Biochemist: The target is an RNA-binding S4 domain-containing protein from Hyphomicrobiales, with this sequence: MPGTPPPPAGAEPARQRLDKWLWFTRVVKTRSLAARLVTEGHVRVNSVRVETASKAVKPGDVVTVALERHVRVLKVLAGGERRGPAPEAQTLYEDLAPRPSPSAGADAESDADEADG

The starting binder is this nanobody: QVQLVESGGGSVQAGGSLRLSCAASGYTSRVIIMGWFRQAPGKEREGVAALVLISGIKYYADSVKGRFTVSLDNAKNTVYLQMNSLKPEDTALYYCAAARGSDVRWDEPSEYDYWGQGTQVTVSA

Folding the sequences together gives this model.
């Protein structure tokens, strides 16, 4: 059956599948890699390991991703509607310890590409 | 400000074990990852192990994987490095380090903001 209409304005914050969220935020290059990282136990939500790629995340959740060479720790601000360009992706999350890192975005995408190889 | 104090170093024979401790104090709520580094004479400082505090995710250098274990005691703000099956090649000054960044390359010293003074580990043949 078709889905239920969206709730009224002021309802609960939108929730989004973890694998989609990791893909939309550009933490990983492909949704398949996002799902694989989750099912292989490399992702935690609020410090709890999540092994189900469809686990919903919501604003305020803290997502930790252990990539091969580095870790990303991101606070969810919103779900996304698509994998847009980097400035759009960056609106979906907040860095928890706001300190610039020269390797932040590029290394994550590079690691994801290598993992597909 | 975060202060890191290492302890537990010493001399052991090859095959022995040591447990290093790193007590963190000060404004630690923004520390995301703590790492252990080591530097042998004439060599560059290298990453040994790291632990992501919020999630418990752990990283190890290939040379120590299976022999060393990093762990956390949240109540004491203390990170440990259990070193088993020690080899003379493990002889080094061991440093504890902490970083606040949200995207941290675990084995890169330049990404860590706070450093301890180091504790000497000497492994004799």

Where does it sit?

Structural biologist: Its CDR2 lies against target R44, T64 and A66, while CDR3 pairs backbone to backbone with target R69, V71 and V73. Numbering is sequential along each chain, not by an antibody scheme. All structures and binding outcomes here are computed by a model, not measured.

Biochemist: What happens in the first round, with I33L/I54V/S55Y/G101N?

Structural biologist: Binder I54 rests on target V62 and S55 on target R44 and T64, while I33 and G101 only graze the surface. Predicted binding is much weaker. The variant has no reliable placement, so no single substitution can be blamed.

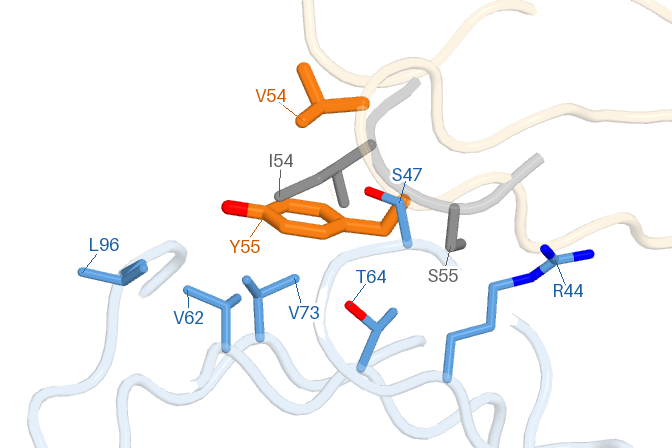
S55Y and I54V near target R44, V62 and T64, with old side chains gray, new ones orange and target residues blue. Throughout, dashed lines are the polar contacts of just the one model drawn; the text follows the consensus of the predictions, so the two can differ.

Biochemist: And R100E/D103P/V104L/W106F, in CDR3?

Structural biologist: Binder R100 is peripheral, D103 forms a salt bridge with target R72, and V104 and W106 bond to the target backbone. Predicted affinity falls, and the pose is uncertain. Proline may distort the backbone pairing next to it.

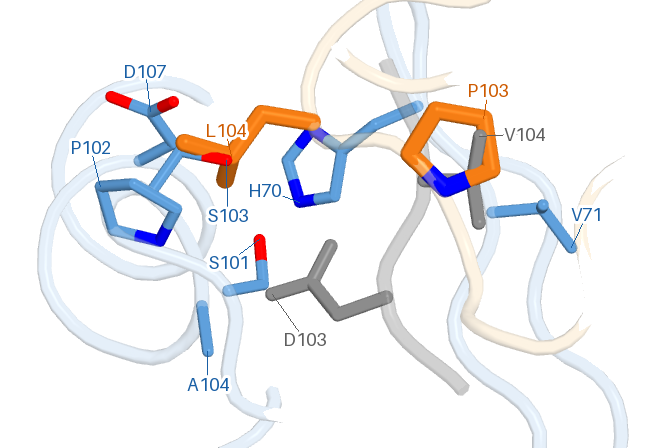
V104L and D103P beside target H70 and V71.

Biochemist: What about R30Y/S55R/D103A/V104I?

Structural biologist: Binder R30 skims target A97, while S55, D103 and V104 engage target R44, R72 and V71 respectively. The calculation disfavors this set. No clear pose emerges, though an arginine placed beside target R44 could be repelled.

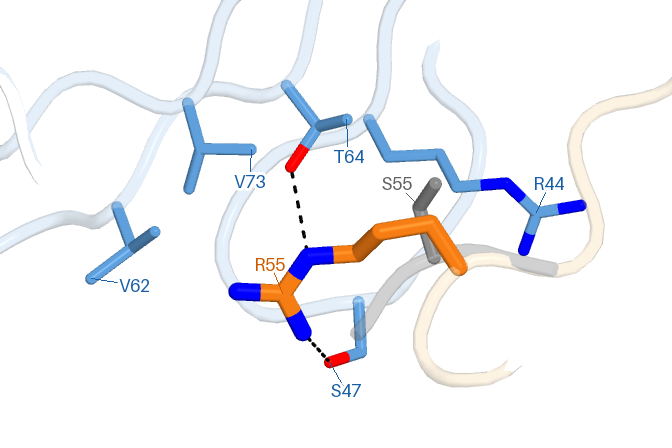
S55R with target R44 and T64.

Biochemist: How does I54H/Y59F fare?

Structural biologist: Binder I54 touches target V62, and Y59 lies on target A66 and V71, hydrogen bonding to the backbone of L67 and H70. The variant is expected to be a weaker binder. Its placement is unresolved, but phenylalanine lacks the hydroxyl for those bonds, a plausible cost.

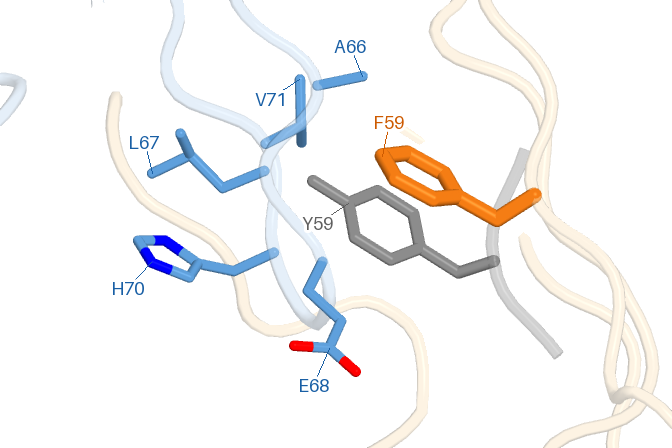
Y59F among target A66, L67, H70 and V71.

Biochemist: And G56Q/Y59H/S102V/R105W?

Structural biologist: Besides the tyrosine, this changes binder G56, at the edge of target R44; S102, bonded to target V73 and D95; and R105, against target H70. By the model, it is less likely to bind. Without a dependable pose, the cause stays open.

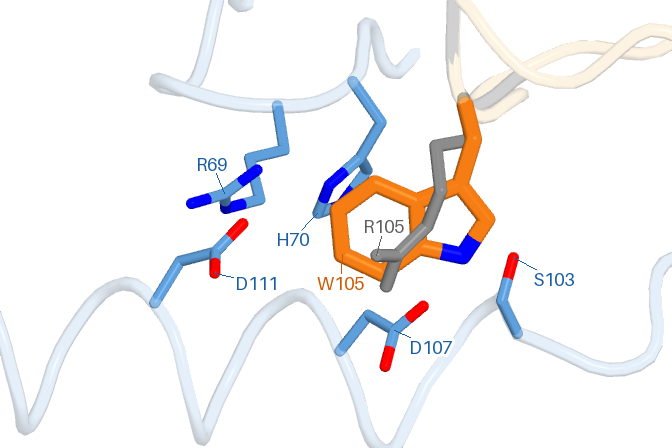
R105W near target R69 and H70.

Biochemist: What does S55M/G101L/S102R/W106L do?

Structural biologist: Binder S55, S102 and W106 lean on target T64, D95 and R69 respectively, and G101 brushes target A97. Predicted affinity falls sharply. The model cannot place this variant with confidence, so contacts offer no explanation.

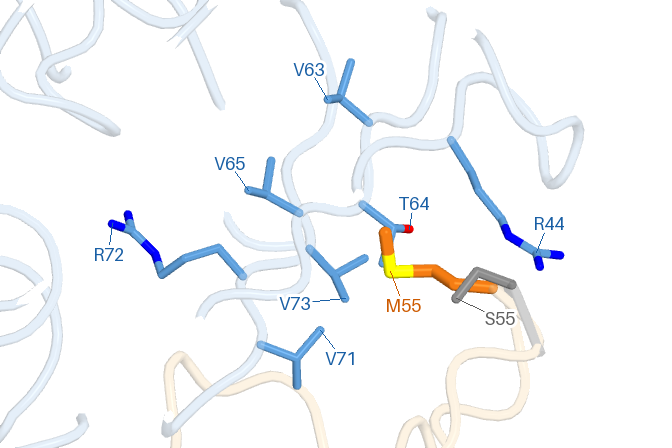
S55M beside target R44 and T64.

Biochemist: What of I57F/Y59W/S102R/D113S?

Structural biologist: Binder I57 and Y59 share target A66, S102 bonds to target D95, and binder D113 pairs with target R99. This combination is strongly disfavored by the calculation. There is no settled pose, though two enlarged side chains might crowd the CDR2 contact.

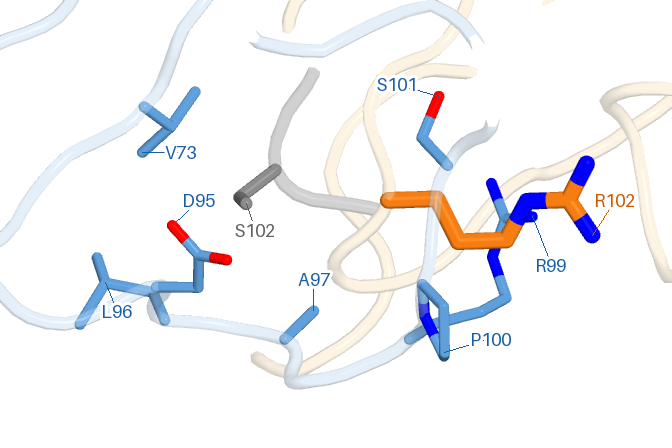
S102R with target V73, D95 and L96.

Biochemist: And Y59I/G101L?

Structural biologist: Binder Y59 bonds to the target backbone at L67 and H70, while G101 hardly reaches target A97 and R99. Predicted binding is weaker, with the geometry in doubt. Losing either the tyrosine's bonds or the glycine's flexibility could matter. The starting design is still the running best.

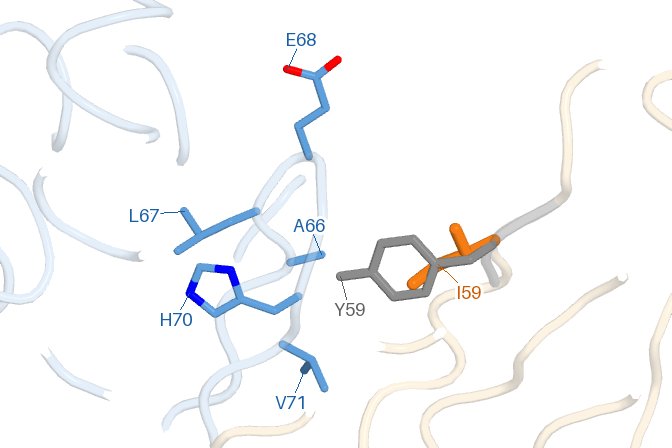
Y59I near target L67, H70 and V71.

Biochemist: What happens with I57V/R105V?

Structural biologist: Binder I57 covers target R44, T64 and A66. Binder R105 rests on target H70, close to the likewise positive R69. Predicted affinity rises greatly, and both substitutions enter the running best.

V57 keeps target R44 and A66 but releases T64, which gains a hydrogen bond from binder S55. V105 now lies against target R69. Replacing charge repulsion with nonpolar contact is a likely benefit, although the two substitutions are not tested separately.

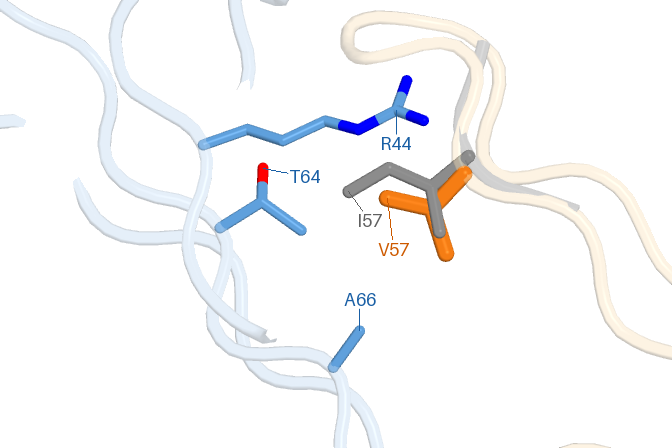
I57V with target R44, T64 and A66.

Biochemist: On that background, what about G56D/K58T/R100Q/D103P?

Structural biologist: Binder G56 grazes target R44, K58 has no lasting contact, R100 meets target P100, and D103 holds target H70 and R72. The variant is far less likely to bind, by the model, and has no trustworthy pose. Proline is again a suspect.

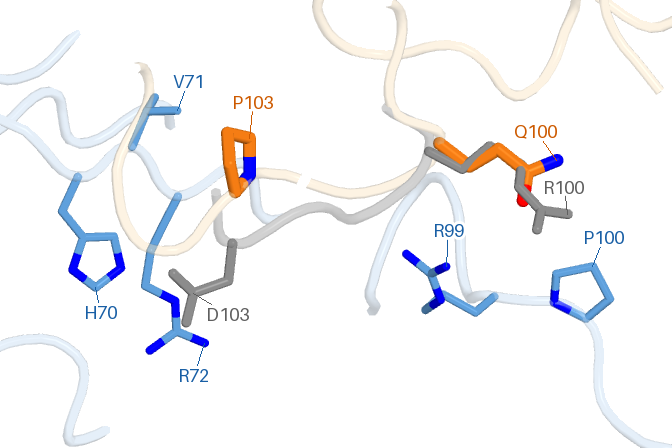
D103P and R100Q near target H70, R72 and P100.

Biochemist: And Y27N/Y59V?

Structural biologist: Binder Y27 makes no consistent contact, whereas Y59 still bonds to the backbone of target L67 and H70. Predicted binding is much weaker. N27 also stays clear, and V59 only brushes target A66 and V71, with those bonds gone. Binder V57 loses target A66 too. This suggests that position 59 needs tyrosine's reach and hydroxyl, though position 27 could affect loop shape.

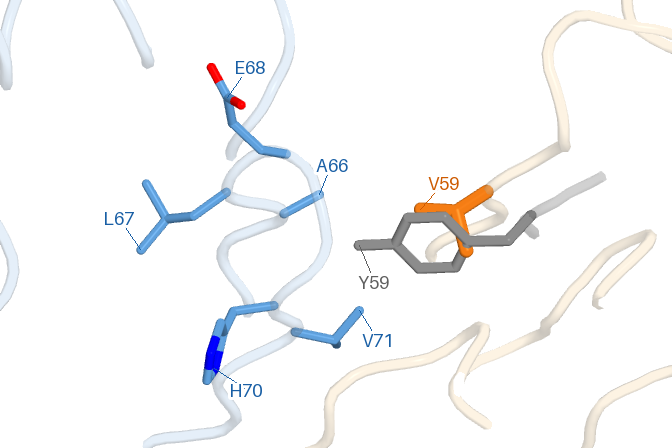
Y59V among target A66, L67, H70 and V71.

Biochemist: How does S55R/S102Y fare?

Structural biologist: Binder S55 hydrogen bonds to target R44 and T64, and S102 to target V73 and D95. The calculation heavily disfavors the pair and yields no firm placement. Repulsion from target R44 is again possible, but this round cannot separate the substitutions.

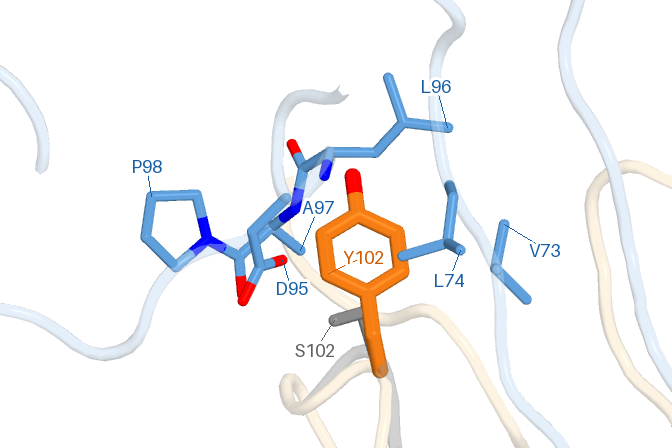
S102Y beside target V73, D95 and L96.

Biochemist: What about I54T/S55L/D103Y/E111D?

Structural biologist: Binder I54 sits on target V62, S55 bonds to target R44 and T64, and D103 has its salt bridge to target R72. Binder E111 has no stable partner. This variant is expected to be a stronger binder and becomes the running best, with all four substitutions kept.

The pose shifts. L55 nestles among target H42, V43, R44, R49 and T64, with a backbone hydrogen bond to R49, and T54 moves onto target R44. Y103 gives up the salt bridge but still bonds to target H70 and lies against H70 and R72. Binder D111 just reaches target R99. Leucine plausibly suits this patch because arginine stems and a histidine ring offer nonpolar surface, but the credit belongs to the set.

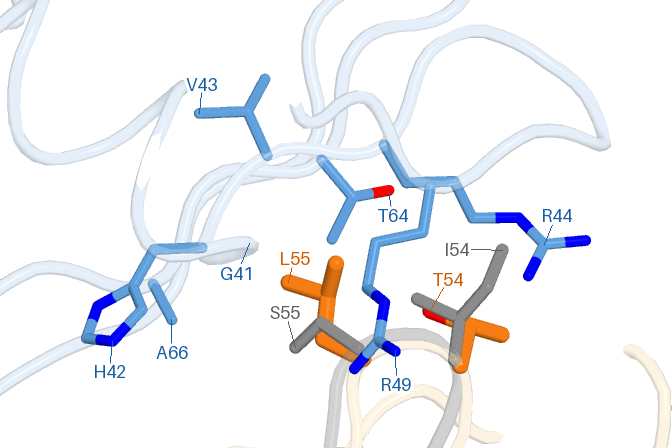
S55L and I54T with target H42, V43, R44, R49 and T64.

Biochemist: And L55V/G101S/S102K/Y103L?

Structural biologist: Binder L55 fills that patch, G101 skims target V73 and L96, S102 bonds to both their backbones, and Y103 engages target H70 and R72. Predicted affinity drops steeply, leaving no convincing pose. Valine may be too short for the patch, and leucine at 103 has no side-chain group to bond with target H70.

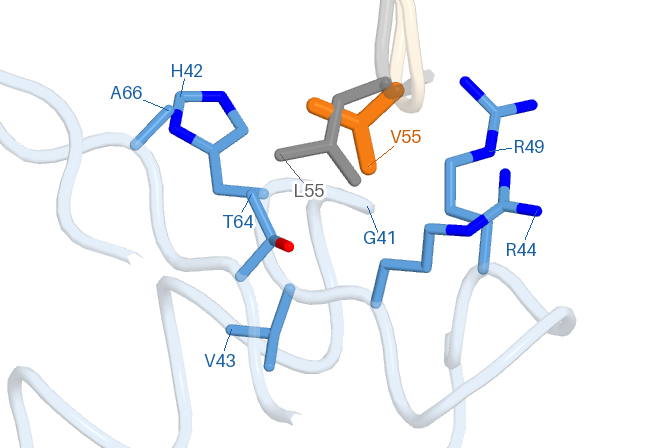
L55V near target H42, R44, R49 and T64.

Biochemist: What does R100K/S102Y do?

Structural biologist: Binder R100 lightly touches target D111, and S102 sits against target V73, D95 and L96. Predicted binding is about the same, so the running best stands. K100 has no regular partner. Y102 keeps the backbone pairing with target V73, loses the bonds to L96 and gains contact with A97. A backbone bond can survive a side-chain change, which may explain the tolerance. It also casts suspicion on S55R in the earlier S55R/S102Y pair, although the background differs.

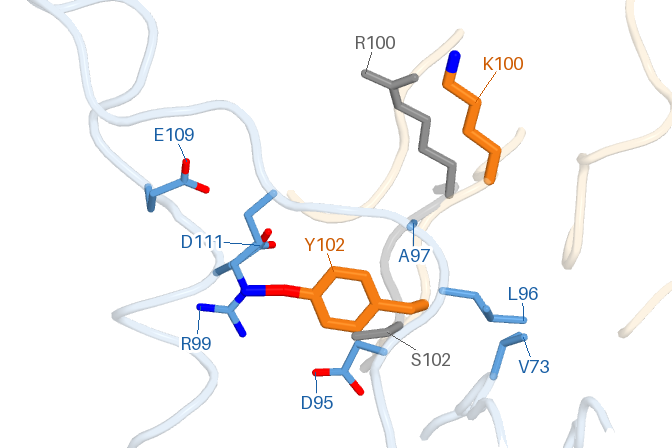
S102Y and R100K with target V73, D95, A97 and D111.

Biochemist: How about V57P/Y103G/D107Y/D113P?

Structural biologist: Binder V57 contacts target H42 and A66, Y103 covers target H70 and R72, and binder D107 forms a salt bridge with target R69. Binder D113 has no persistent contact. The variant is expected to be a far weaker binder. Its pose is undetermined, but it removes a contacting ring and a paired charge while adding prolines, any of which could hurt.

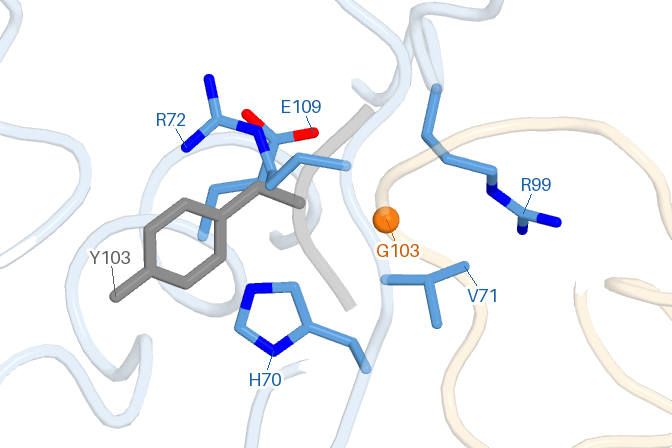
Y103G beside target H70, V71 and R72.

Biochemist: And R30S/T54I/L55S/D111S?

Structural biologist: Binder T54 and L55 occupy the patch around target R44. Binder R30 only grazes the target's acidic tail, and binder D111 grazes target R99. Predicted binding is much weaker.

The pose shifts, and the restored residues resume their earlier contacts: I54 on target V62, S55 bonded to target R44 and T64. Neither S30 nor S111 holds on to the target. Since those two positions contributed little contact, the loss probably comes from 54 and 55, supporting the value of the threonine and leucine together.

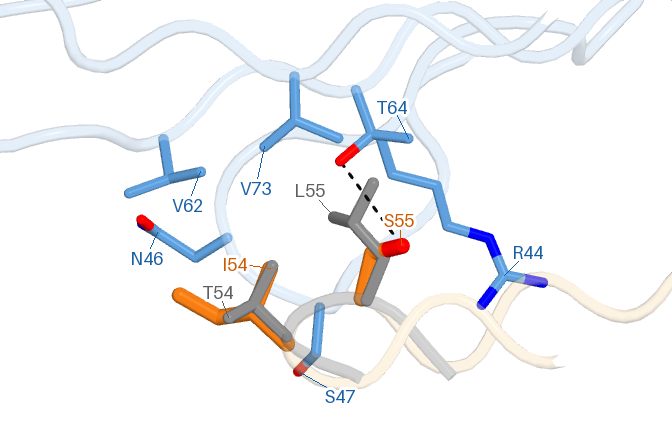
L55S and T54I near target R44, V62 and T64.

Biochemist: Which design comes out best overall?

Structural biologist: The one carrying I54T/S55L/I57V/D103Y/R105V/E111D, with this sequence: QVQLVESGGGSVQAGGSLRLSCAASGYTSRVIIMGWFRQAPGKEREGVAALVLTLGVKYYADSVKGRFTVSLDNAKNTVYLQMNSLKPEDTALYYCAAARGSYVVWDEPSDYDYWGQGTQVTVSA

Its predicted binding is much stronger than the starting design's, and the modelled interface is moderately confident.

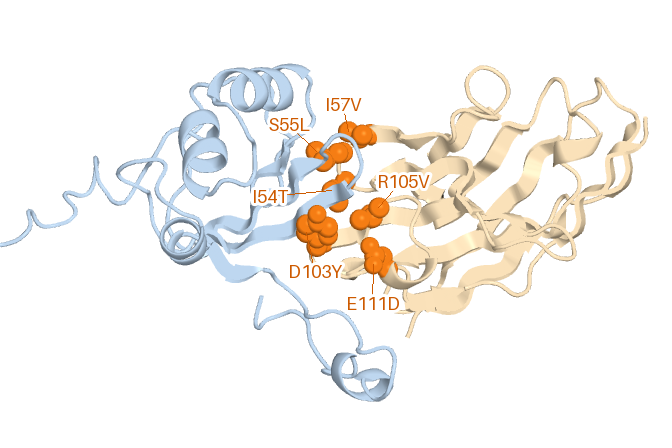
The whole final complex, with the target pale blue, the binder pale orange and side chains that differ from the start as orange spheres.

Biochemist: So what does this target want from a binder?

Structural biologist: In CDR2, the predictions favor leucine at 55 against the target patch of H42, V43, R44, R49 and T64, accompanied by threonine at 54 and valine at 57. They favor keeping tyrosine at 59 to bond with the backbone of target L67 and H70. Every variant replacing it fares worse, though always with other substitutions present. Nonpolar binder I32, I33 and V52 cover target V71.

In CDR3, they favor backbone pairing from binder 102, 104 and 106 to target V73, V71 and R69. Position 102 accepts serine or tyrosine, and 103 suits a side chain such as tyrosine that bonds to target H70 while lying against R72. Near target R69, the preferred design has a neutral valine at 105 and an aspartate at 107.

The predictions argue against arginine facing target R44 or R69, proline in the contacting loops, and shrinking binder L55, Y59 or Y103. Because every round combines substitutions, these preferences for individual positions remain inferences.